Q: Here is the chemical problem. A site on the Death-on-curing protein from Actinomycetes combines helices rich in small residues with an adjoining loop, and mixes hydrophobic side chains with charges of both signs. A nanobody has to fit that shape while accommodating the charges. Both chains are numbered sequentially, without an antibody numbering scheme.

The target: MTEYLDRDDVLVAGAAGVGVEFRVADYGLLDAAVARPQATAFGVDAYPDLFTKAAALLQFLVRNHALVDGNKRTAWAAAWTFLYLNGVELDPDVDVDDAENFINSVVTEGDSQLSELAPELRAFSSE

The starting nanobody: EVQLVESGGGLVQAGGSLRLSCVASGIDIEESIIAWYRQPPGNERDWVATIEGDYPYYADSVKGRFTVSRDNAKNTLYLQMNSLEPEDTATYYCWDMLDDIWGQGTLVTVSS

What does the interface look like?

A: Every structure and outcome here is computed, not measured. The binder's framework residues Y37, R45 and W47 meet the target between D26 and A35. In CDR2, E52 pairs with target R36, while Y55 and Y57 lie along the helix end and loop. In CDR3, W95 and M97 reach target F60. Each candidate carries swaps in the binder and is compared with the parent, the best design so far.

Q: Start with I33->W + E52->D + M97->Q. I33 grazes target R36, E52 makes its salt bridge and hydrogen-bonds to target Y47, and M97 rests on target F60. Where does this candidate land relative to the parent?

A: Far below it in the predictions, with no reliable bound pose. Added bulk, a shorter acid or lost hydrophobic contact could each be responsible.

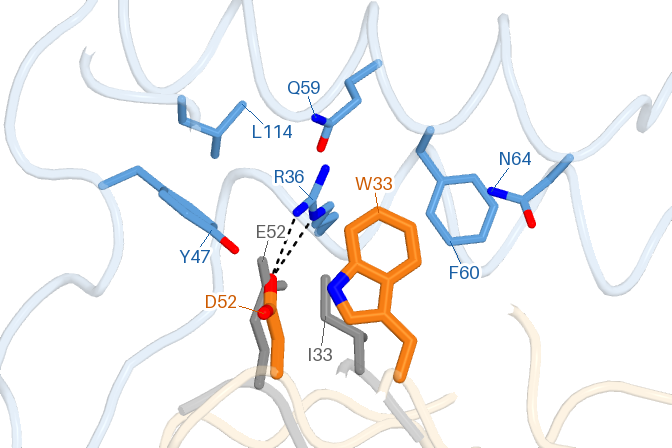
I33->W and E52->D near target R36, Y47 and F60, with old side chains gray, new ones orange and target residues blue. These views use one predicted model apiece and draw its polar contacts as dashes; the discussion ignores those that don't recur across predictions.

Q: Y55 lies against target T40, A41, D45 and A46. What would you anticipate from Y55->D?

A: A steep predicted decline, and no dependable pose. Aspartate probably covers too little of the loop, and it would bring negative charge near target D45.

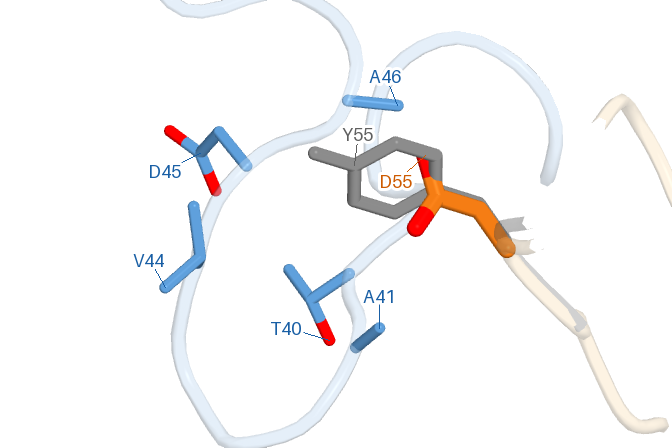
Y55->D laid onto the parent's pose, beside target T40, A41, D45 and A46.

Q: Y55->H keeps a ring against that loop. Does it reduce affinity?

A: Yes, predicted affinity falls sharply, and the placement is uncertain. A smaller, more polar ring seems a poor substitute for tyrosine.

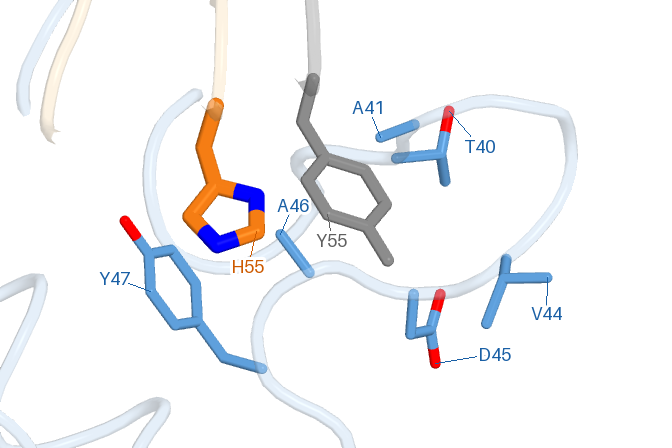
Y55->H beside target T40, A41, D45 and A46.

Q: I33, in CDR1, only brushes target R36. Is I33->M tighter, looser or the same?

A: Tighter, as modelled, so it becomes the parent. M33 reaches target F60, plausibly because an unbranched, flexible chain can extend to the ring. Elsewhere, binder Y37 trades its packing on target G28 and L29 for a hydrogen bond to target D26, and binder R45 loses its salt bridge to that aspartate.

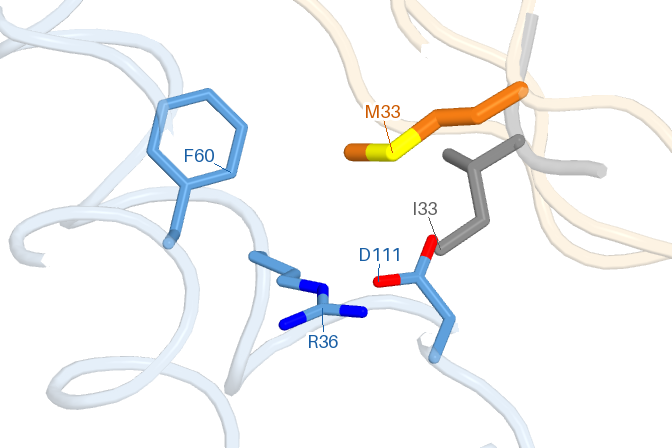
I33->M with target R36, F60 and D111.

Q: Y55 now covers target A39, T40, A41 and A46. Would ordering Y55->S give me a better binder?

A: No, a much worse one is expected, with no convincing pose. Serine keeps a hydroxyl but presumably cannot span the surface the ring covers.

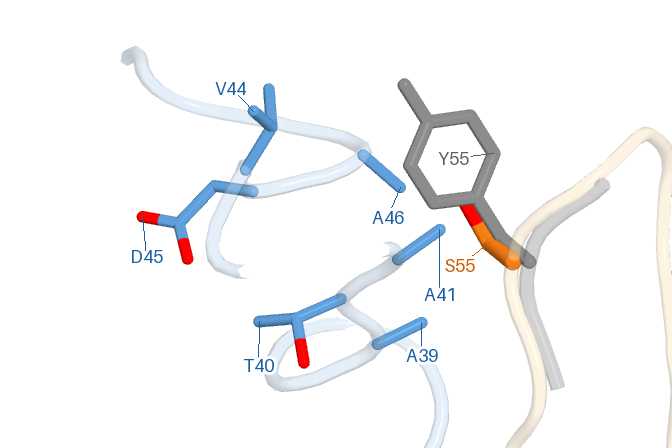
Y55->S laid onto the parent's pose, near target A39, T40, A41 and A46.

Q: P56 sits lightly against target A39 and T40. Any binding benefit from P56->F?

A: No predicted benefit or harm, so the parent stays. F56 makes a backbone-to-backbone hydrogen bond with target T40, perhaps because replacing proline frees an amide NH. Binder Y55 leaves target A39 and T40 for Y47, binder D54 meets target F42, and binder Y37 bonds to the backbone of target L29. Gains and losses may cancel.

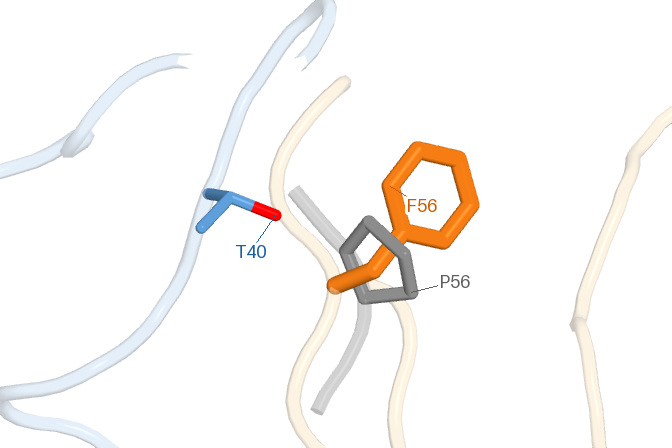
P56->F next to target T40.

Q: E52 forms the salt bridge with target R36. Where does E52->D land on its own?

A: Far below the parent in the modelling, without a credible pose. The charge is unchanged, so reach probably matters: aspartate is a methylene shorter. This swap alone could account for the earlier triple's decline.

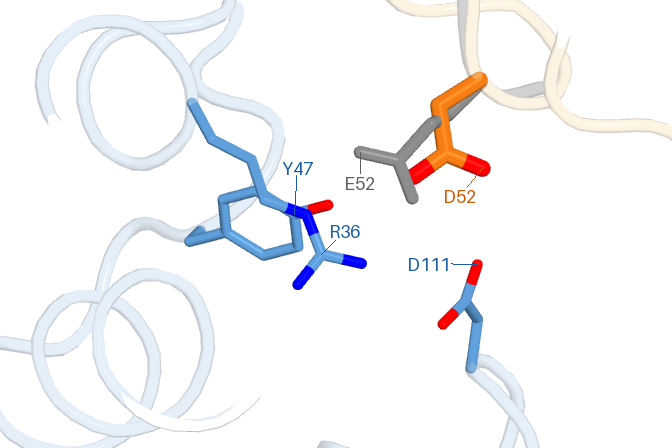
E52->D laid onto the parent's pose, with target R36, Y47 and D111.

Q: D54 skims target A41, Y55 covers the loop, and L98 skims target D111. What would you anticipate from D54->G + Y55->R + L98->N?

A: A large predicted decline, with no settled pose. Losing the tyrosine is a likely contributor, given the earlier results, but the swaps are not separated.

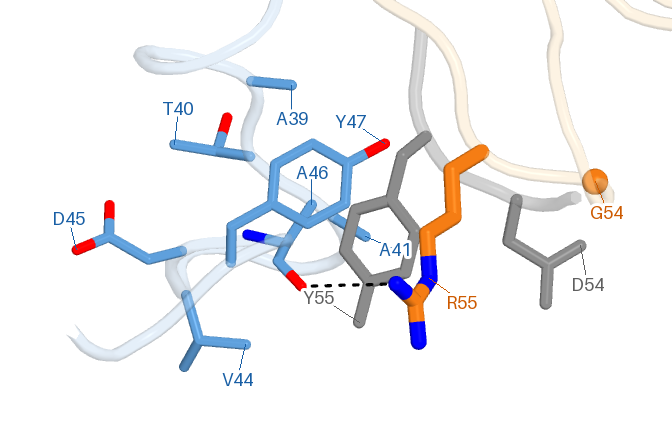
Y55->R and D54->G along the target loop, including A39, T40, A41 and D45.

Q: Y58 has only a glancing contact with target A35. Does Y58->N reduce affinity?

A: Yes, computed affinity drops. N58 keeps that contact and binder Y55 adds one with target D45, so the contacts do not explain the loss.

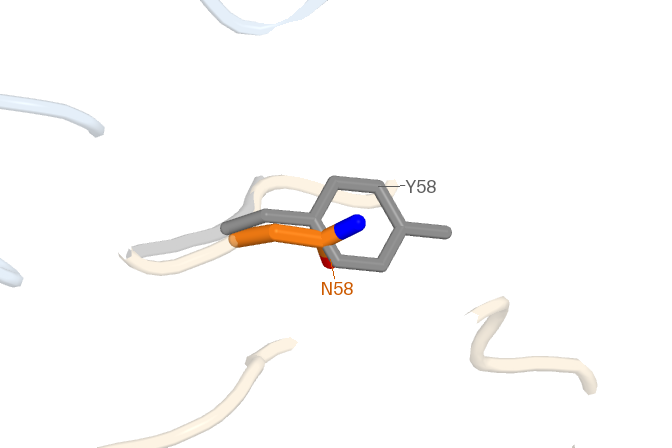
Y58->N, with no target residue close enough to be drawn.

Q: E52->R reverses the charge paired with target R36. Tighter, looser or the same?

A: Much looser by prediction, and no pose is trustworthy. An attractive pair would become two neighbouring positive charges, which target D111 nearby apparently cannot offset.

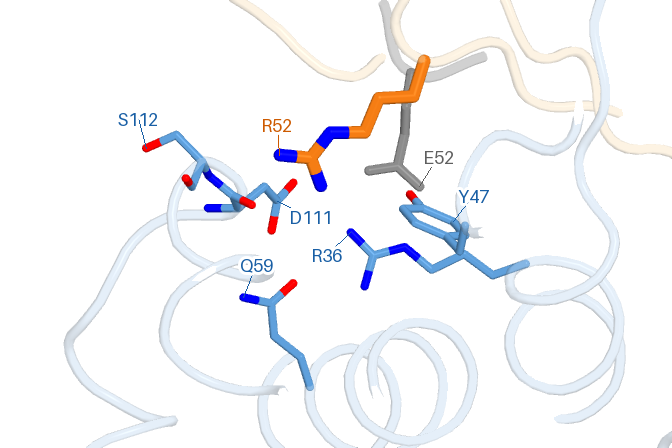
E52->R laid onto the parent's pose, near target R36, Y47 and D111.

Q: E52 pairs with target R36, Y57 lies over target A32, A35, R36 and A39, and W95 rests on target L29. Would E52->Q + Y57->R + W95->Y give me a better binder?

A: No, it is predicted to be far worse, with no clear placement. It neutralizes the acid, puts a positive charge near target R36 and shrinks a ring, and any of these might matter.

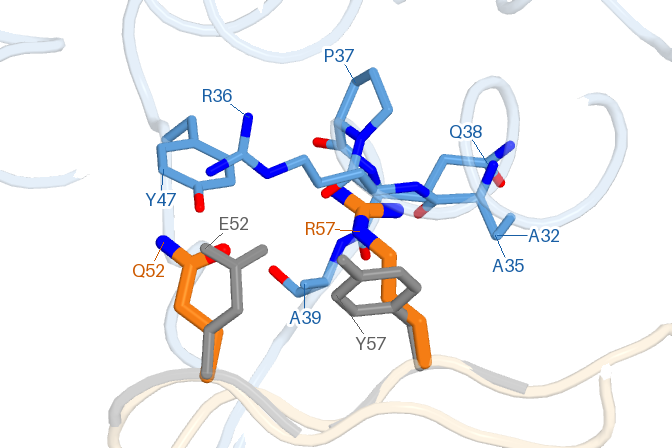
Y57->R and E52->Q laid onto the parent's pose, near target A32, A35, R36 and A39.

Q: M33 leans on target F60. Any benefit from M33->T?

A: None, it is a predicted liability. T33 makes no lasting target contact. Binder Y37 moves its hydrogen bond from target D26 to the L29 backbone, and binder E52 regains one to target Y47. Threonine, branched like the original isoleucine, is probably too short to reach the phenylalanine.

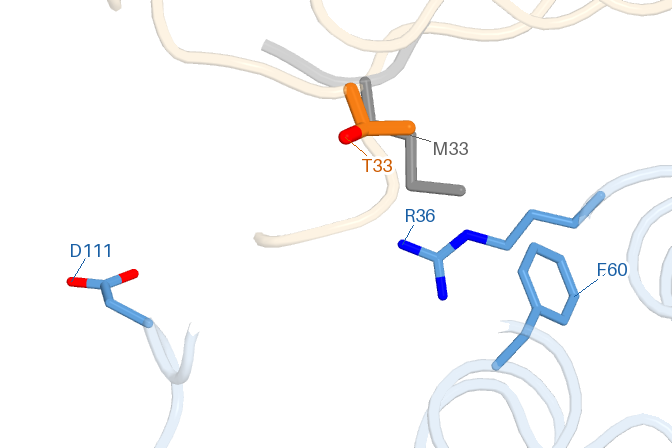
M33->T with target R36, F60 and D111.

Q: Y55 covers the target loop, P56 grazes target A39 and T40, and Y57 covers the helix end. Where does Y55->F + P56->A + Y57->I land?

A: Far below the parent, the predictions say, with no reliable pose. Both tyrosines change together, so this does not show that position 55 needs its hydroxyl.

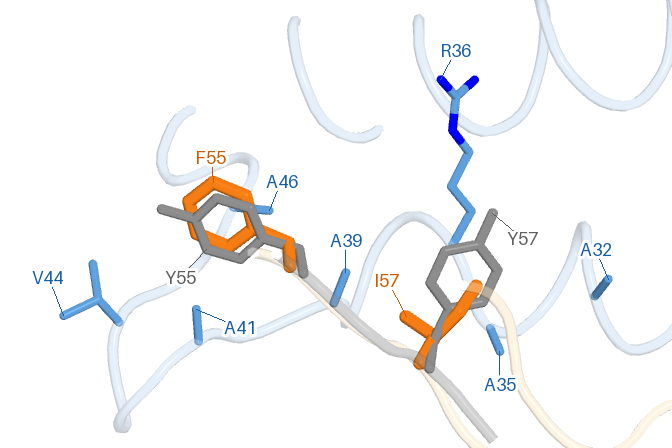
Y55->F and Y57->I near target A32, A35, R36, A41 and A46.

Q: What would you anticipate from E52->F, replacing the partner of target R36 with a ring?

A: A severe computed decline, and the pose is unresolved. Aromatic rings can stack against arginine, but here that evidently does not replace a well-placed carboxylate.

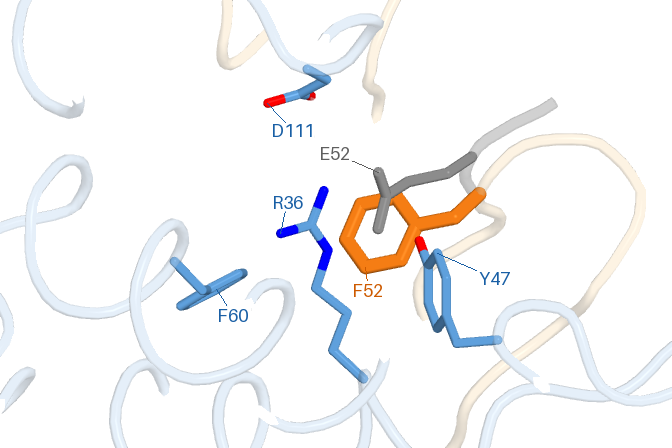
E52->F laid onto the parent's pose, with target R36, Y47 and F60.

Q: Y55 rests on the loop that carries target D45. Does Y55->K reduce affinity?

A: Yes, predicted affinity falls heavily, with no firm pose. Lysine might pair with the aspartate, but both charges now fare badly here, suggesting that a broad packing surface matters more.

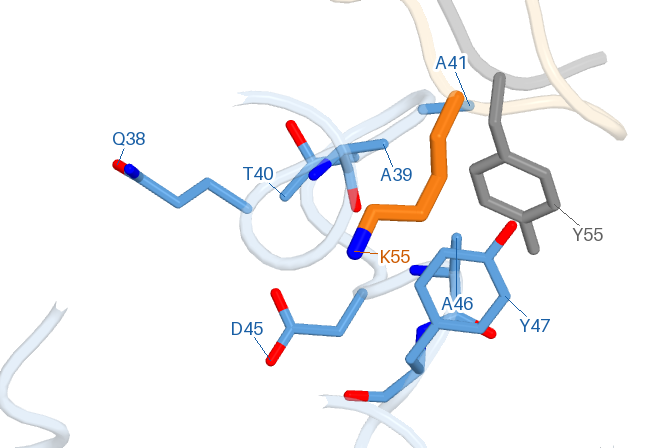
Y55->K laid onto the parent's pose, near target T40, A41, D45 and A46.

Q: D54 brushes target A41, Y55 covers the loop, and M97 touches target F60. What is the verdict on D54->W + Y55->W + M97->Q?

A: Looser as modelled, though it keeps a pose. W54 still only brushes target A41, while W55 spreads over target T40, A41, V44, D45 and A46. Q97 stays on target F60 and hydrogen-bonds to target N64, but binder Y37 loses its bond to target D26. A large ring at 55 may preserve the docking, and the loss cannot be assigned to one swap.

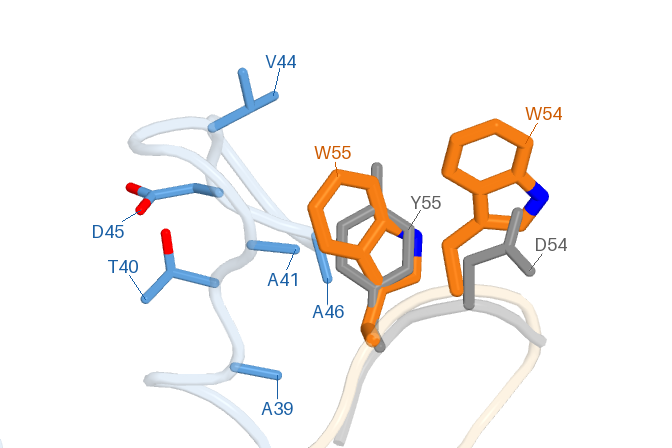
Y55->W and D54->W beside target T40, A41, V44, D45 and A46.

Q: E30 has no persistent target contact, D54 grazes target A41, and P56 grazes target A39 and T40. Would E30->S + D54->E + P56->G give me a better binder?

A: Yes, a better one by prediction, and it becomes the parent. S30 stays clear of the target, E54 lightly touches target T40 and A41, and G56 makes a backbone hydrogen bond with target T40. Binder Y55 lets go of target A39. Glycine may let CDR2 settle against the loop, but F56 makes such a bond without a net gain, so the credit belongs to the set.

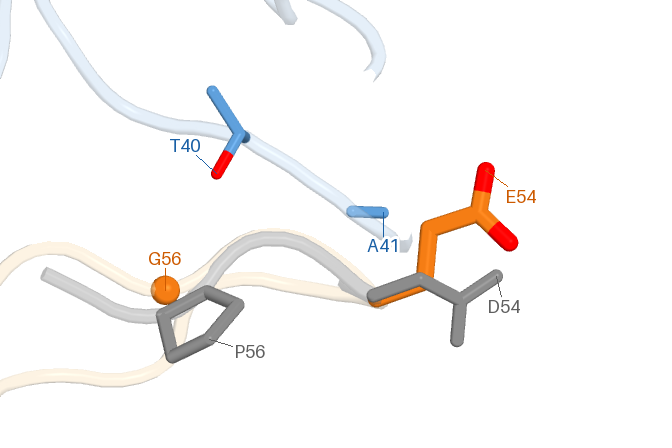
P56->G and D54->E beside target T40 and A41.

Q: Y57 lies over target A32, A35, R36 and A39. Any benefit from Y57->M?

A: None, it is a major predicted liability. M57 keeps the other contacts but loses target A32, while binder M97 gains target L29. A flexible chain probably covers this helix face less well than a flat ring, though the modest contact change hardly explains so large a drop.

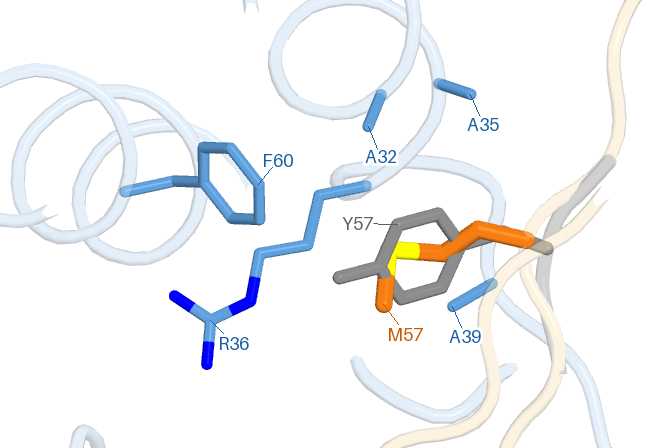
Y57->M near target A32, A35, R36 and A39.

Q: I34, in CDR1, makes no steady contact with the target. Where does I34->L land?

A: Above the parent in the predictions, so it is kept. L34 makes no steady contact either, leaving the gain unexplained by the interface. This position usually points into a nanobody's core, so it may adjust how the loops are supported.

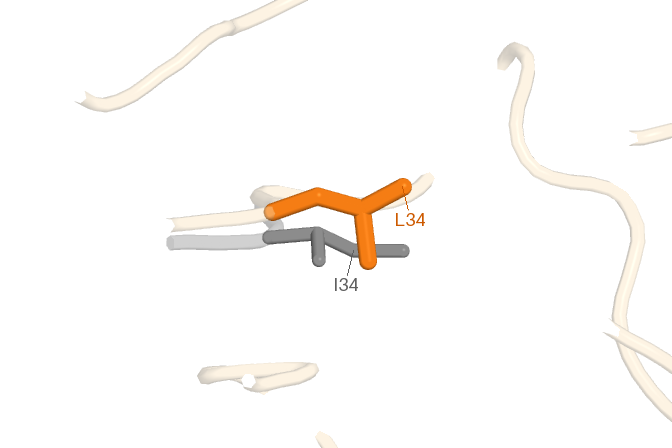
I34->L, with no target residue near enough to be drawn.

Q: Which design comes out best overall?

A: The one carrying E30->S + I33->M + I34->L + D54->E + P56->G. It is predicted to bind far better than the start, with a confidently modelled interface.

Its sequence: EVQLVESGGGLVQAGGSLRLSCVASGIDISESMLAWYRQPPGNERDWVATIEGEYGYYADSVKGRFTVSRDNAKNTLYLQMNSLEPEDTATYYCWDMLDDIWGQGTLVTVSS

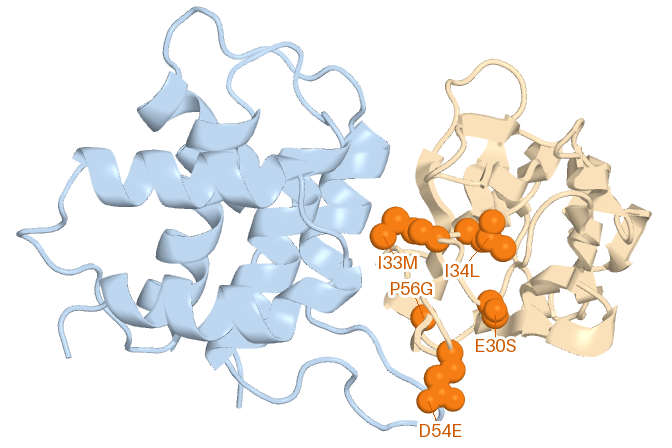
The whole final complex, with the target pale blue, the binder pale orange and side chains that differ from the start as orange spheres.

Q: What does this target want from a binder?

A: The predictions favor glutamate at binder position 52, with the charge and reach to pair with target R36, even though target D111 is close. They favor tyrosine at 55 against the T40 to A46 target loop, and at 57 across target A32, A35, R36 and A39. Methionine at 33 joins M97 on target F60. Binder W47 covers target G28, D31, A32 and A35, W95 covers target L29, and K63 hydrogen-bonds to target Q38, though none of these three is tested alone.

Around that core, the predictions favor leucine at 34 and, as a set, serine at 30, glutamate at 54 and glycine at 56, whose backbone bonds to target T40. They argue against shortening, reversing or removing the charge-bearing side chain at 52, small or charged residues at 55, methionine at 57, threonine at 33 and asparagine at 58.